# Side-chain swaps in a minibinder against a Metanogen output domain-containing protein

The binder covered a largely helical, hydrophobic surface of its target, a Metanogen output domain-containing protein from Thermodesulfobacteriota. The 94-residue minibinder met this surface mainly through its second and third helices. All structures, and all gains, losses and ties described here, were computed rather than measured.

Target sequence: MIDTIELRQTMEDHDKAFVEVSFLLDMFVDTIETFVGKSTPSLAVAAGRKMAKNMPIYLDEANASLALSEMVRVFSEGFDITGSFAGKEATITIDHCPINSVCKERNLALDGPTCQMFHYYIAGIMAELTGSPARPTTVEAGDRCVFKLAFSGLKA

Starting binder: DENLLKIIEKEAKELEKKRKKIIDDIDDDPDDPDVIAELLDFLVAVIPFLFDILSYFVAAPEKGSPEAKVFKKLADLLSKIVNFFDGFLKKRRR

Co-folded model of the target and the binder:
């Protein structure tokens, strides 16, 4: 049974709340992995595709680079995220990655299930925005997280 | 920041509706294969909710007292969701 997170307005409250949020995130990722096993990446992609339909992103033209810029803009409200696009590949960088902080708090492996779930979730968002499947590959995991999305179906 | 909180609140309402529907459908026919599809649909909806909460939490240190009340509401909902699935998984393990 998970206890209710109890929060205060101070930085001390924020640190205590981070411990509780980290615990809940860890438990949820573990629950999903236990329930669907090898299908976890597919579930995360589906979540990303659903999220993209609700994002305030309006593209007048089919342009993967513009889609990446818009996705980064929306996520920049919470994450220190940047992205670049070259060829059929996006590179996404997150400085001071909060998912790494969760992993450190919970003593979880870097680039483990929690990180992978987020990468596939972003891949799902980009797949919906571009109309092309996107496969994530981790380049760097730590305080700075870098991963690439390879697009297999971009149209000319 | 206020836009992200509104998004999270909408996500929370949708998750609670889905949870209630699954509970009702399990009570009617626990062996219904549509229950598994409903559970998968629910898990699909939980993923963006979790990452939106993390995004909001990362941004929240610059805000005052509303953060504590918001986090308490989100923690209560997350606890209900986790307890729901923990109970379901224990039943499936026999």
């Amino acid at each position: 049974m998970i206890d209710t997170i109890e929060l205060r307005q101070t930085m001390e409250d924020h640190d205590k709340a981070f411990v509780e949020v980290s615990f809940l995130l860890d438990m949820f990722v573990d629950t999903i992995e236990t329930f669907v096993g090898k299908s976890t990446p597919s579930l995360a992609v589906a979540a990303g595709r659903k999220m993209a339909k609700n994002m305030p992103i309006y593209l007048d033209e089919a342009n993967a680079s513009l889609a990446l810029s818009e996705m980064v803009r929306v996520f920049s409200e919470g994450f220190d995220i940047t992205g670049s696009f070259a060829g059929k590949e996006a590179t996404i960088t997150i400085d001071h990655c909060p998912i790494n902080s969760v992993c450190k708090e919970r003593n979880l492996a870097l680039d483990g299930p929690t990180c992978q779930m987020f990468h596939y979730y972003i891949a799902g968002i980009m797949a919906e925005l571009t109309g092309s499947p996107a496969r994530p590959t981790t380049v760097e995991a730590g305080d700075r997280c870098v991963f690439k999305l390879a697009f297999s179906g971009l149209k000319a | 920041d206020e836009n992200l909180l509104k998004i999270i609140e909408k996500e929370a309402k949708e998750l609670e509706k889905k949870r209630k529907k699954i509970i009702d459908d399990i009570d009617d026919d626990p062996d219904d294969p549509d229950v598994i599809a409903e559970l998968l649909d629910f898990l699909v909806a939980v993923i963006p909710f979790l990452f939106d909460i993390l995004s909001y939490f990362v941004a929240a240190p610059e805000k005052g007292s509303p953060e504590a009340k918001v986090f308490k509401k989100l923690a209560d909902l997350l606890s209900k969701i986790v307890n729901f699935f923990d109970g379901f998984l224990k039943k499936r393990r026999r």

One target helix presented Leu24, Leu25, Phe28, Ile32 and Phe35, beside a patch formed by Pro98, Ile99, Met117, Phe118 and Tyr121. Each variant combined several binder swaps and was compared with the working design, the best obtained up to that point.

1. D1N, A75G, N83R and R92K were applied to the starting binder. Asp1 grazed target Glu77, while Ala75, Asn83 and Arg92, all in the third helix, had no steady target contact. Predicted binding after these swaps remained comparable, and the starting binder stayed the working design. Asn1 still only grazed Glu77 and the other new residues formed no lasting contacts, which probably explained the tolerance.

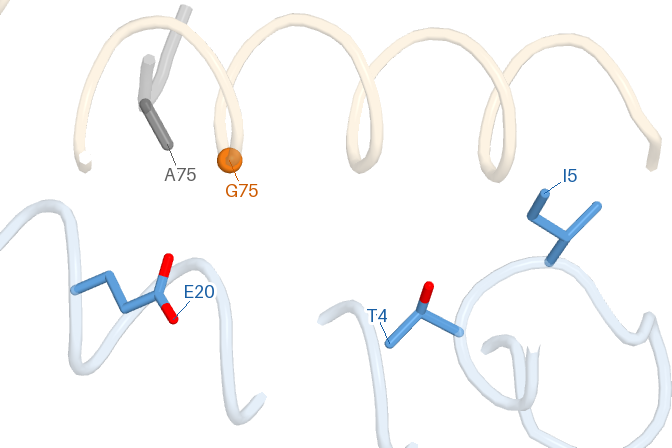
A75G near target Thr4, Ile5 and Glu20, with the old side chain in gray, the new one in orange and target residues in blue. In every panel, a dashed line is a polar contact in that particular model; the text counts only contacts that most of the models share.

2. S55G, P61Y, F71Y and L89I were combined. Binder Ser55 lay against target Phe79, the loop residue Pro61 against Met11 and His14, and Leu89 against Phe35; Phe71 had no steady partner. Bearing these swaps, the binder was predicted to bind with about the same strength, and they were not kept. Tyr61 and Tyr71 both met target His14, Tyr71 also reached Ala17, and Ile89 rested on Thr31. Gly55 made only faint contact, and binder Phe57 lost its backbone hydrogen bond to His14, so gains and losses may have cancelled.

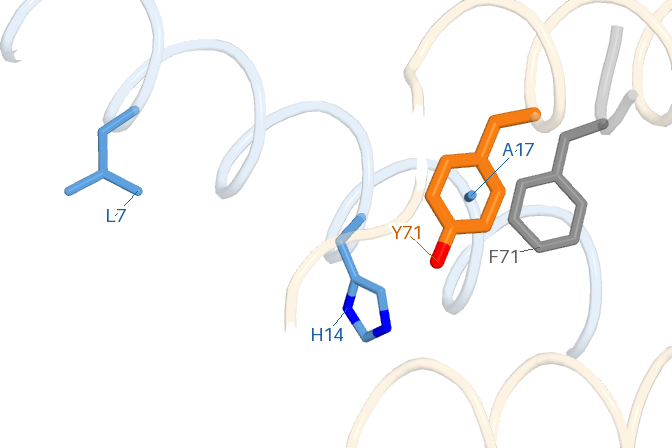
F71Y with target Leu7, His14 and Ala17.

3. L39E, V44Y and L89Y altered one end of the interface. Binder Leu39 and Leu89 both touched target Phe35, and Val44 sat against target Leu43, Ala46 and Ala47. With the swaps introduced, computed affinity fell sharply, and the variant was discarded. No reliable pose was obtained. A charge beside Phe35 or a bulky ring in the space of a valine could have been responsible, but the effects were not separable.

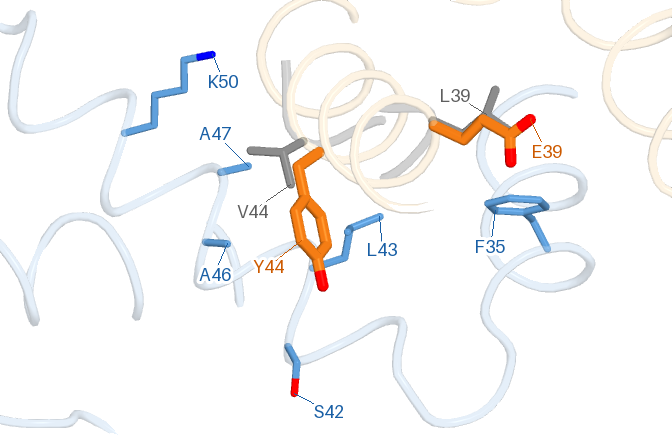
V44Y and L39E, overlaid on the working design's pose, with target Phe35, Leu43, Ala46 and Ala47.

4. E11M, F51L and A68K changed one residue in each helix. Binder Phe51 nestled among target Ile99, Met117, Phe118 and Tyr121, whereas Glu11 only brushed Met51, and Ala68 brushed Arg8 and Gln9. The variant's predicted binding fell far short of the working design's, and it was dropped. Its placement on the target was uncertain. Phe51 was the likeliest cause, since leucine is smaller and lacks a flat ring to set against aromatic neighbours.

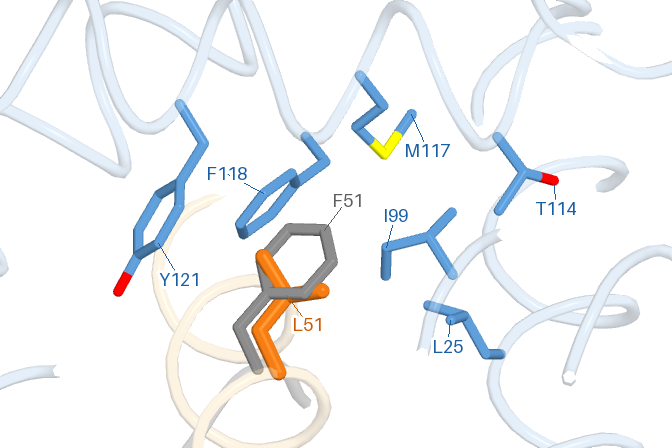
F51L with target Ile99, Met117, Phe118 and Tyr121.

5. F51M, P61N, A75L and I81M were tested together. Binder Phe51 occupied the pocket around target Phe118, Pro61 touched Met11 and His14, Ile81 touched Phe28, and Ala75 had no steady contact. Grafting these swaps onto the working design greatly loosened its modelled grip, so none was retained. The complex could not be modelled with confidence. Flexible methionine may have been a poor substitute for a rigid ring, although the other swaps could have contributed.

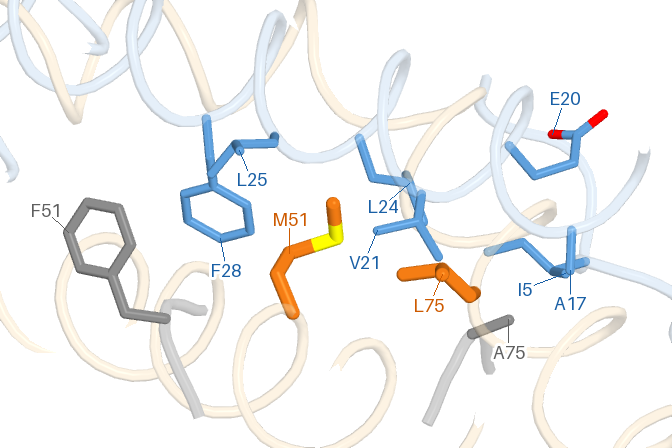
F51M and A75L, overlaid on the working design's pose, with target Ala17, Glu20, Val21, Leu24, Leu25 and Phe28.

6. L50Y, L54V and E67L came next. In the second helix, Leu50 rested on target Leu25 and Phe28, and Leu54 on Pro98 and Val102; Glu67 had no steady partner. With these swaps in place, predicted binding was weaker, and the working design stood. Tyr50 kept the same partners and Leu67 found none, but Val54 no longer reached Val102. The shorter side chain may have left a gap, or the tyrosine hydroxyl may have suited its nonpolar surroundings poorly.

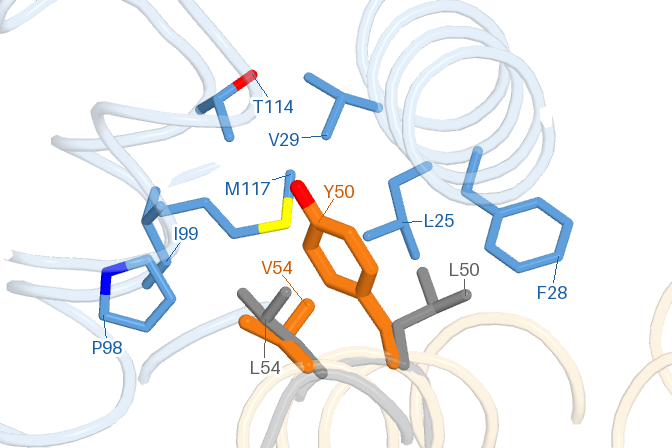
L54V and L50Y with target Leu25, Phe28, Pro98 and Ile99.

7. F51N, P61V, S65T and F71Q were combined. Binder Phe51 contacted the target patch around Phe118, Pro61 met Met11 and His14, Ser65 skimmed Gln9, and Phe71 made no lasting contact. Predicted binding deteriorated greatly, and the variant was rejected. No dependable pose emerged. Asparagine at 51 would bring a small polar amide into a hydrophobic pocket, a plausible though unisolated cause.

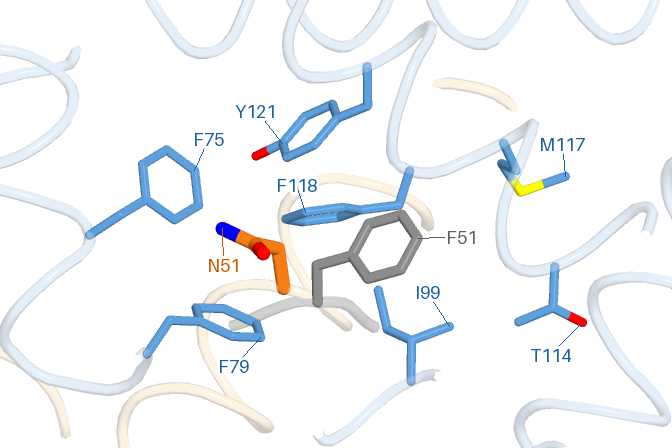
F51N, overlaid on the working design's pose, with target Ile99, Met117, Phe118 and Tyr121.

8. D52I, F71W and L78F each introduced a larger hydrophobic residue. Binder Asp52 lightly touched target Met51, Phe71 had no steady contact, and Leu78 lay on Leu24 and Phe28. Bearing these swaps, the binder was expected to bind far less strongly, and they were set aside. The binding mode was unresolved, so contacts could not explain the loss. Crowding at the interface or within the binder was one possibility.

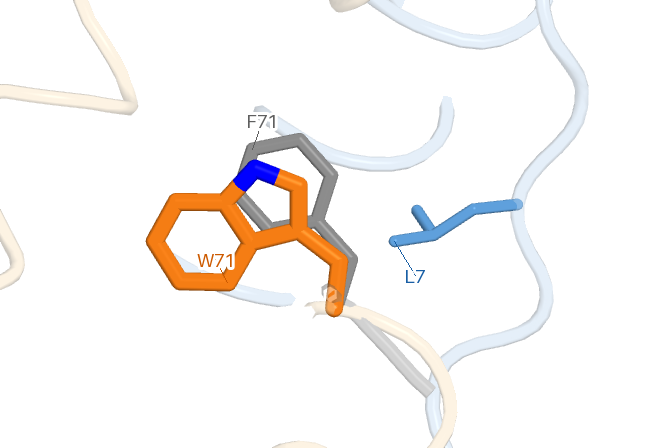
F71W, overlaid on the working design's pose, with target Leu7.

9. D41E, L43Y, P48A and S79R were introduced. Binder Leu43 contacted target Ile32, Phe35 and Leu43, and Pro48 contacted Tyr121; Asp41 grazed Lys50, and Ser79 had no steady partner. Computed affinity held steady, and the working design was unchanged. The pose shifted: Tyr43 now lay on target Phe28 and Thr31, Ala48 stayed on Tyr121, and Arg79 formed a salt bridge with Glu20. The binder's first helix gained contacts, but Leu39 left target Phe35 and Ile47 left Tyr121, suggesting an even trade.

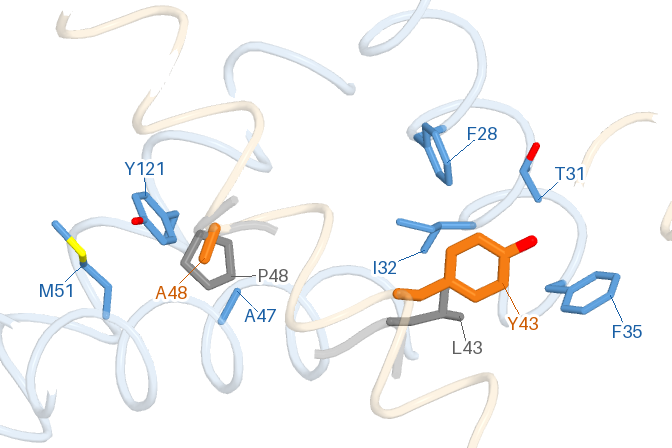
L43Y and P48A with target Phe28, Thr31, Ile32, Phe35 and Tyr121.

10. L40D, F51R, V58I and F71M were applied. Binder Leu40 touched target Phe35, Phe51 sat in the pocket around Phe118, Val58 touched Pro98, and Phe71 had no stable contact. The variant's predicted binding lagged far behind the working design's, and it was not adopted. It could not be positioned reliably. Both Asp40 and Arg51 put charges where hydrophobic surfaces had met, and the cost of stripping water from either could have explained the result.

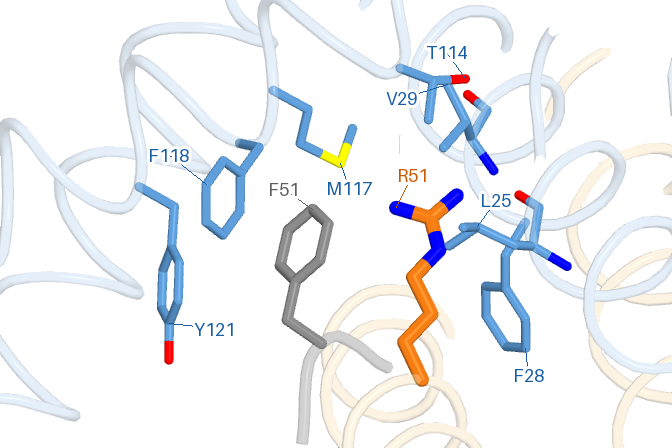
F51R, overlaid on the working design's pose, with target Leu25, Met117, Phe118 and Tyr121.

11. L43E, L50A, A68F and V82I were tested. Binder Leu43 met target Ile32, Phe35 and Leu43; Leu50 met Leu25 and Phe28; Val82 met Met27 and Phe28; and Ala68 brushed Arg8 and Gln9. Grafting in these swaps severely weakened the modelled hold on the target, and they were discarded. No trustworthy pose resulted. A carboxylate at 43 and a truncated side chain at 50 would both be expected to spoil packing along the target's Phe28 helix.

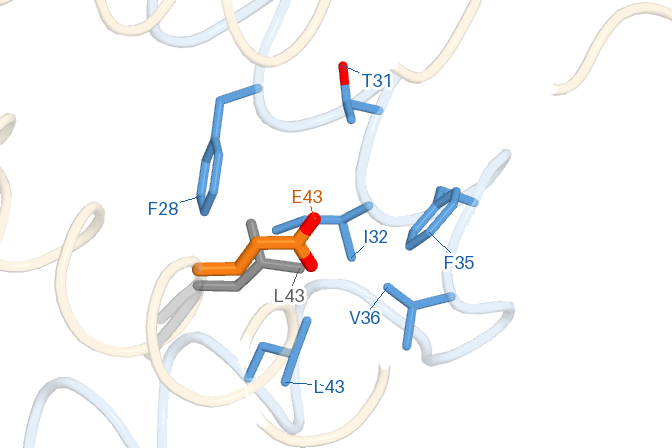
L43E with target Phe28, Ile32, Phe35 and Leu43.

12. L54I, S55L and F57Y altered the end of the second helix. Binder Leu54 touched target Pro98 and Val102, and Ser55 touched Phe79. Phe57 lay against His14, Ala17 and Val21, with a backbone hydrogen bond to His14. With these swaps in place, predicted binding was stronger, and the variant became the working design. In a shifted pose, Ile54 added target Val21 and Leu25 to its partners, and Leu55 reached Phe75, Phe79, Pro98 and Phe118, while Tyr57 only skimmed His14. Binder Asn3 gained hydrogen bonds to Glu77, although Ile47 lost Tyr121 and Val58 lost Pro98. Filling a hydrophobic recess with leucine in place of a small polar serine probably helped, but no variant isolated this swap.

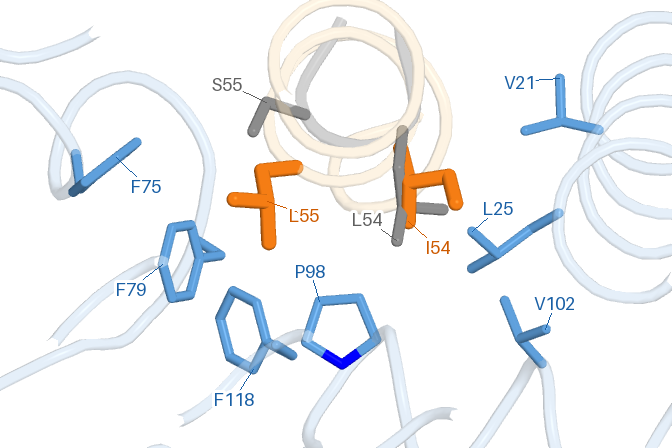
L54I and S55L with target Val21, Leu25, Phe75, Phe79, Pro98, Val102 and Phe118.

13. D1P, L43M, L50Y and F51A were made in the new working design. Binder Asp1 grazed target Glu77; Leu43 contacted Phe28, Ile32, Phe35 and Leu43; and Leu50 contacted Leu25 and Phe28. Phe51 lay among Leu25, Ile99, Met117, Phe118 and Tyr121. Predicted binding deteriorated sharply, and the swaps were dropped. The pose was uncertain. Alanine at 51 would leave the pocket largely empty, although L50Y, also present in variant 6, may have added to the loss.

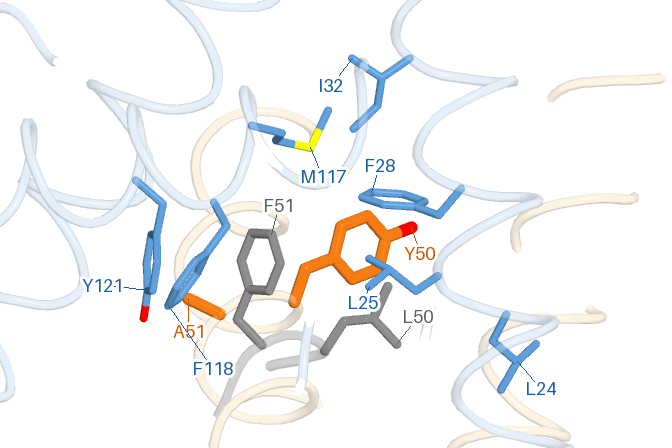
L50Y and F51A, overlaid on the working design's pose, with target Leu25, Phe28, Met117, Phe118 and Tyr121.

14. A12E, R19H, P48M and V58G were combined. Binder Ala12 and Arg19, in the first helix, had no steady contacts. Pro48 touched target Ala47 and Tyr121, and Val58 touched Phe18 and made a backbone hydrogen bond to His14. Bearing these swaps, the binder was predicted to bind more strongly, and all were carried forward. Met48 extended across target Lys50, Met51 and Tyr121, Gly58 made only slight contact, and Glu12 and His19 made no steady ones. Binder Ile54 and Leu55 both gained target Ile99, while Leu40 lost Phe35 and Lys10 lost a hydrogen bond to Asn54. Methionine's reach, or relief of a proline within the helix, may have contributed. Alanine at 48 had brought no net gain in variant 9, which favoured reach, though the accompanying swaps differed.

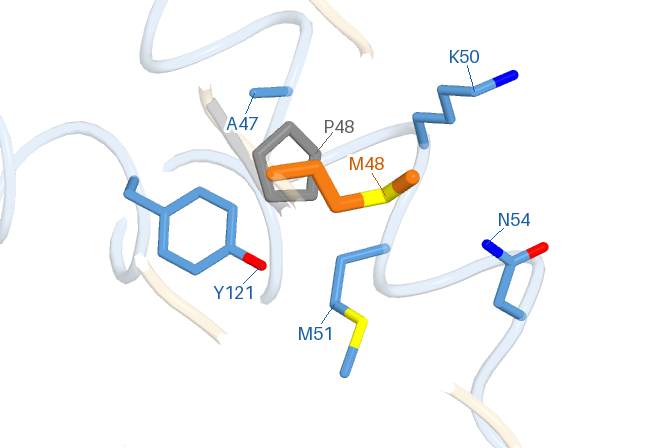
P48M with target Ala47, Lys50, Met51, Asn54 and Tyr121.

15. A59I, P61V and K80E were applied. The binder's loop residue Ala59 made a backbone hydrogen bond to target His14, while Pro61 and Lys80 had no steady contact. With the swaps introduced, computed affinity fell, and the working design was retained. Ile59 instead met target Glu77 and Gly78, hydrogen-bonding to the latter backbone to backbone, and binder Tyr57 engaged His14. Val61 only brushed His14, and Glu80 found no partner. Meanwhile, binder Leu55 lost target Pro98 and Ile99, and Ile47 lost Phe28, suggesting that new peripheral contacts came at the expense of central packing.

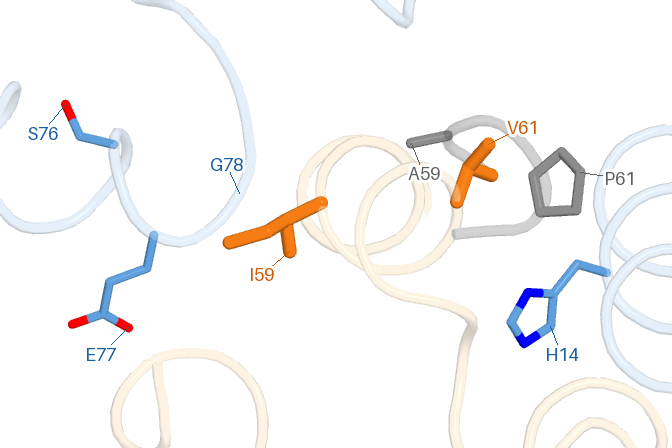
A59I and P61V, with the old binder overlaid on the new pose, beside target His14, Glu77 and Gly78.

The best design overall was variant 14, which carried A12E, R19H, P48M, L54I, S55L, F57Y and V58G. Its predicted binding was far better than that of the starting binder, and its interface was modelled with confidence.

Final binder: DENLLKIIEKEEKELEKKHKKIIDDIDDDPDDPDVIAELLDFLVAVIMFLFDIILYYGAAPEKGSPEAKVFKKLADLLSKIVNFFDGFLKKRRR

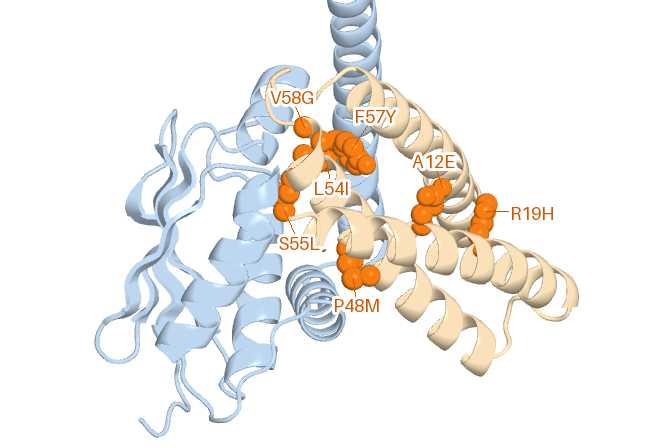
The final complex, with the target in pale blue, the binder in pale orange and side chains that differ from the start as orange spheres.

The predictions favoured a continuous hydrophobic face on the binder's second helix, centred on Phe51 against target Leu25, Ile99, Met117, Phe118 and Tyr121. Every variant replacing this phenylalanine fared far worse, although each carried other swaps. Beside it, the preferred residues were isoleucine at 54, spanning target Val21, Leu25, Pro98 and Val102; leucine at 55, against Phe75, Phe79 and Phe118; and a long nonpolar side chain at 48, reaching Met51 and Tyr121.

Binder Leu39, Leu43, Val46, Ile47, Leu50, Leu78, Val82, Phe85 and Leu89 covered the target's Leu24 to Phe35 stretch with nonpolar side chains. Polar pairs lay at the rim, including binder Asn3 with target Glu77, Glu14 with Lys50, and Lys72 with Glu20. With the caveat that no swap was tested alone, the predictions argued against charges at binder positions 39, 40, 43 and 51, smaller side chains at 50, 51 and 54, tyrosine at 50, and loop changes that draw the second helix off its hydrophobic patch.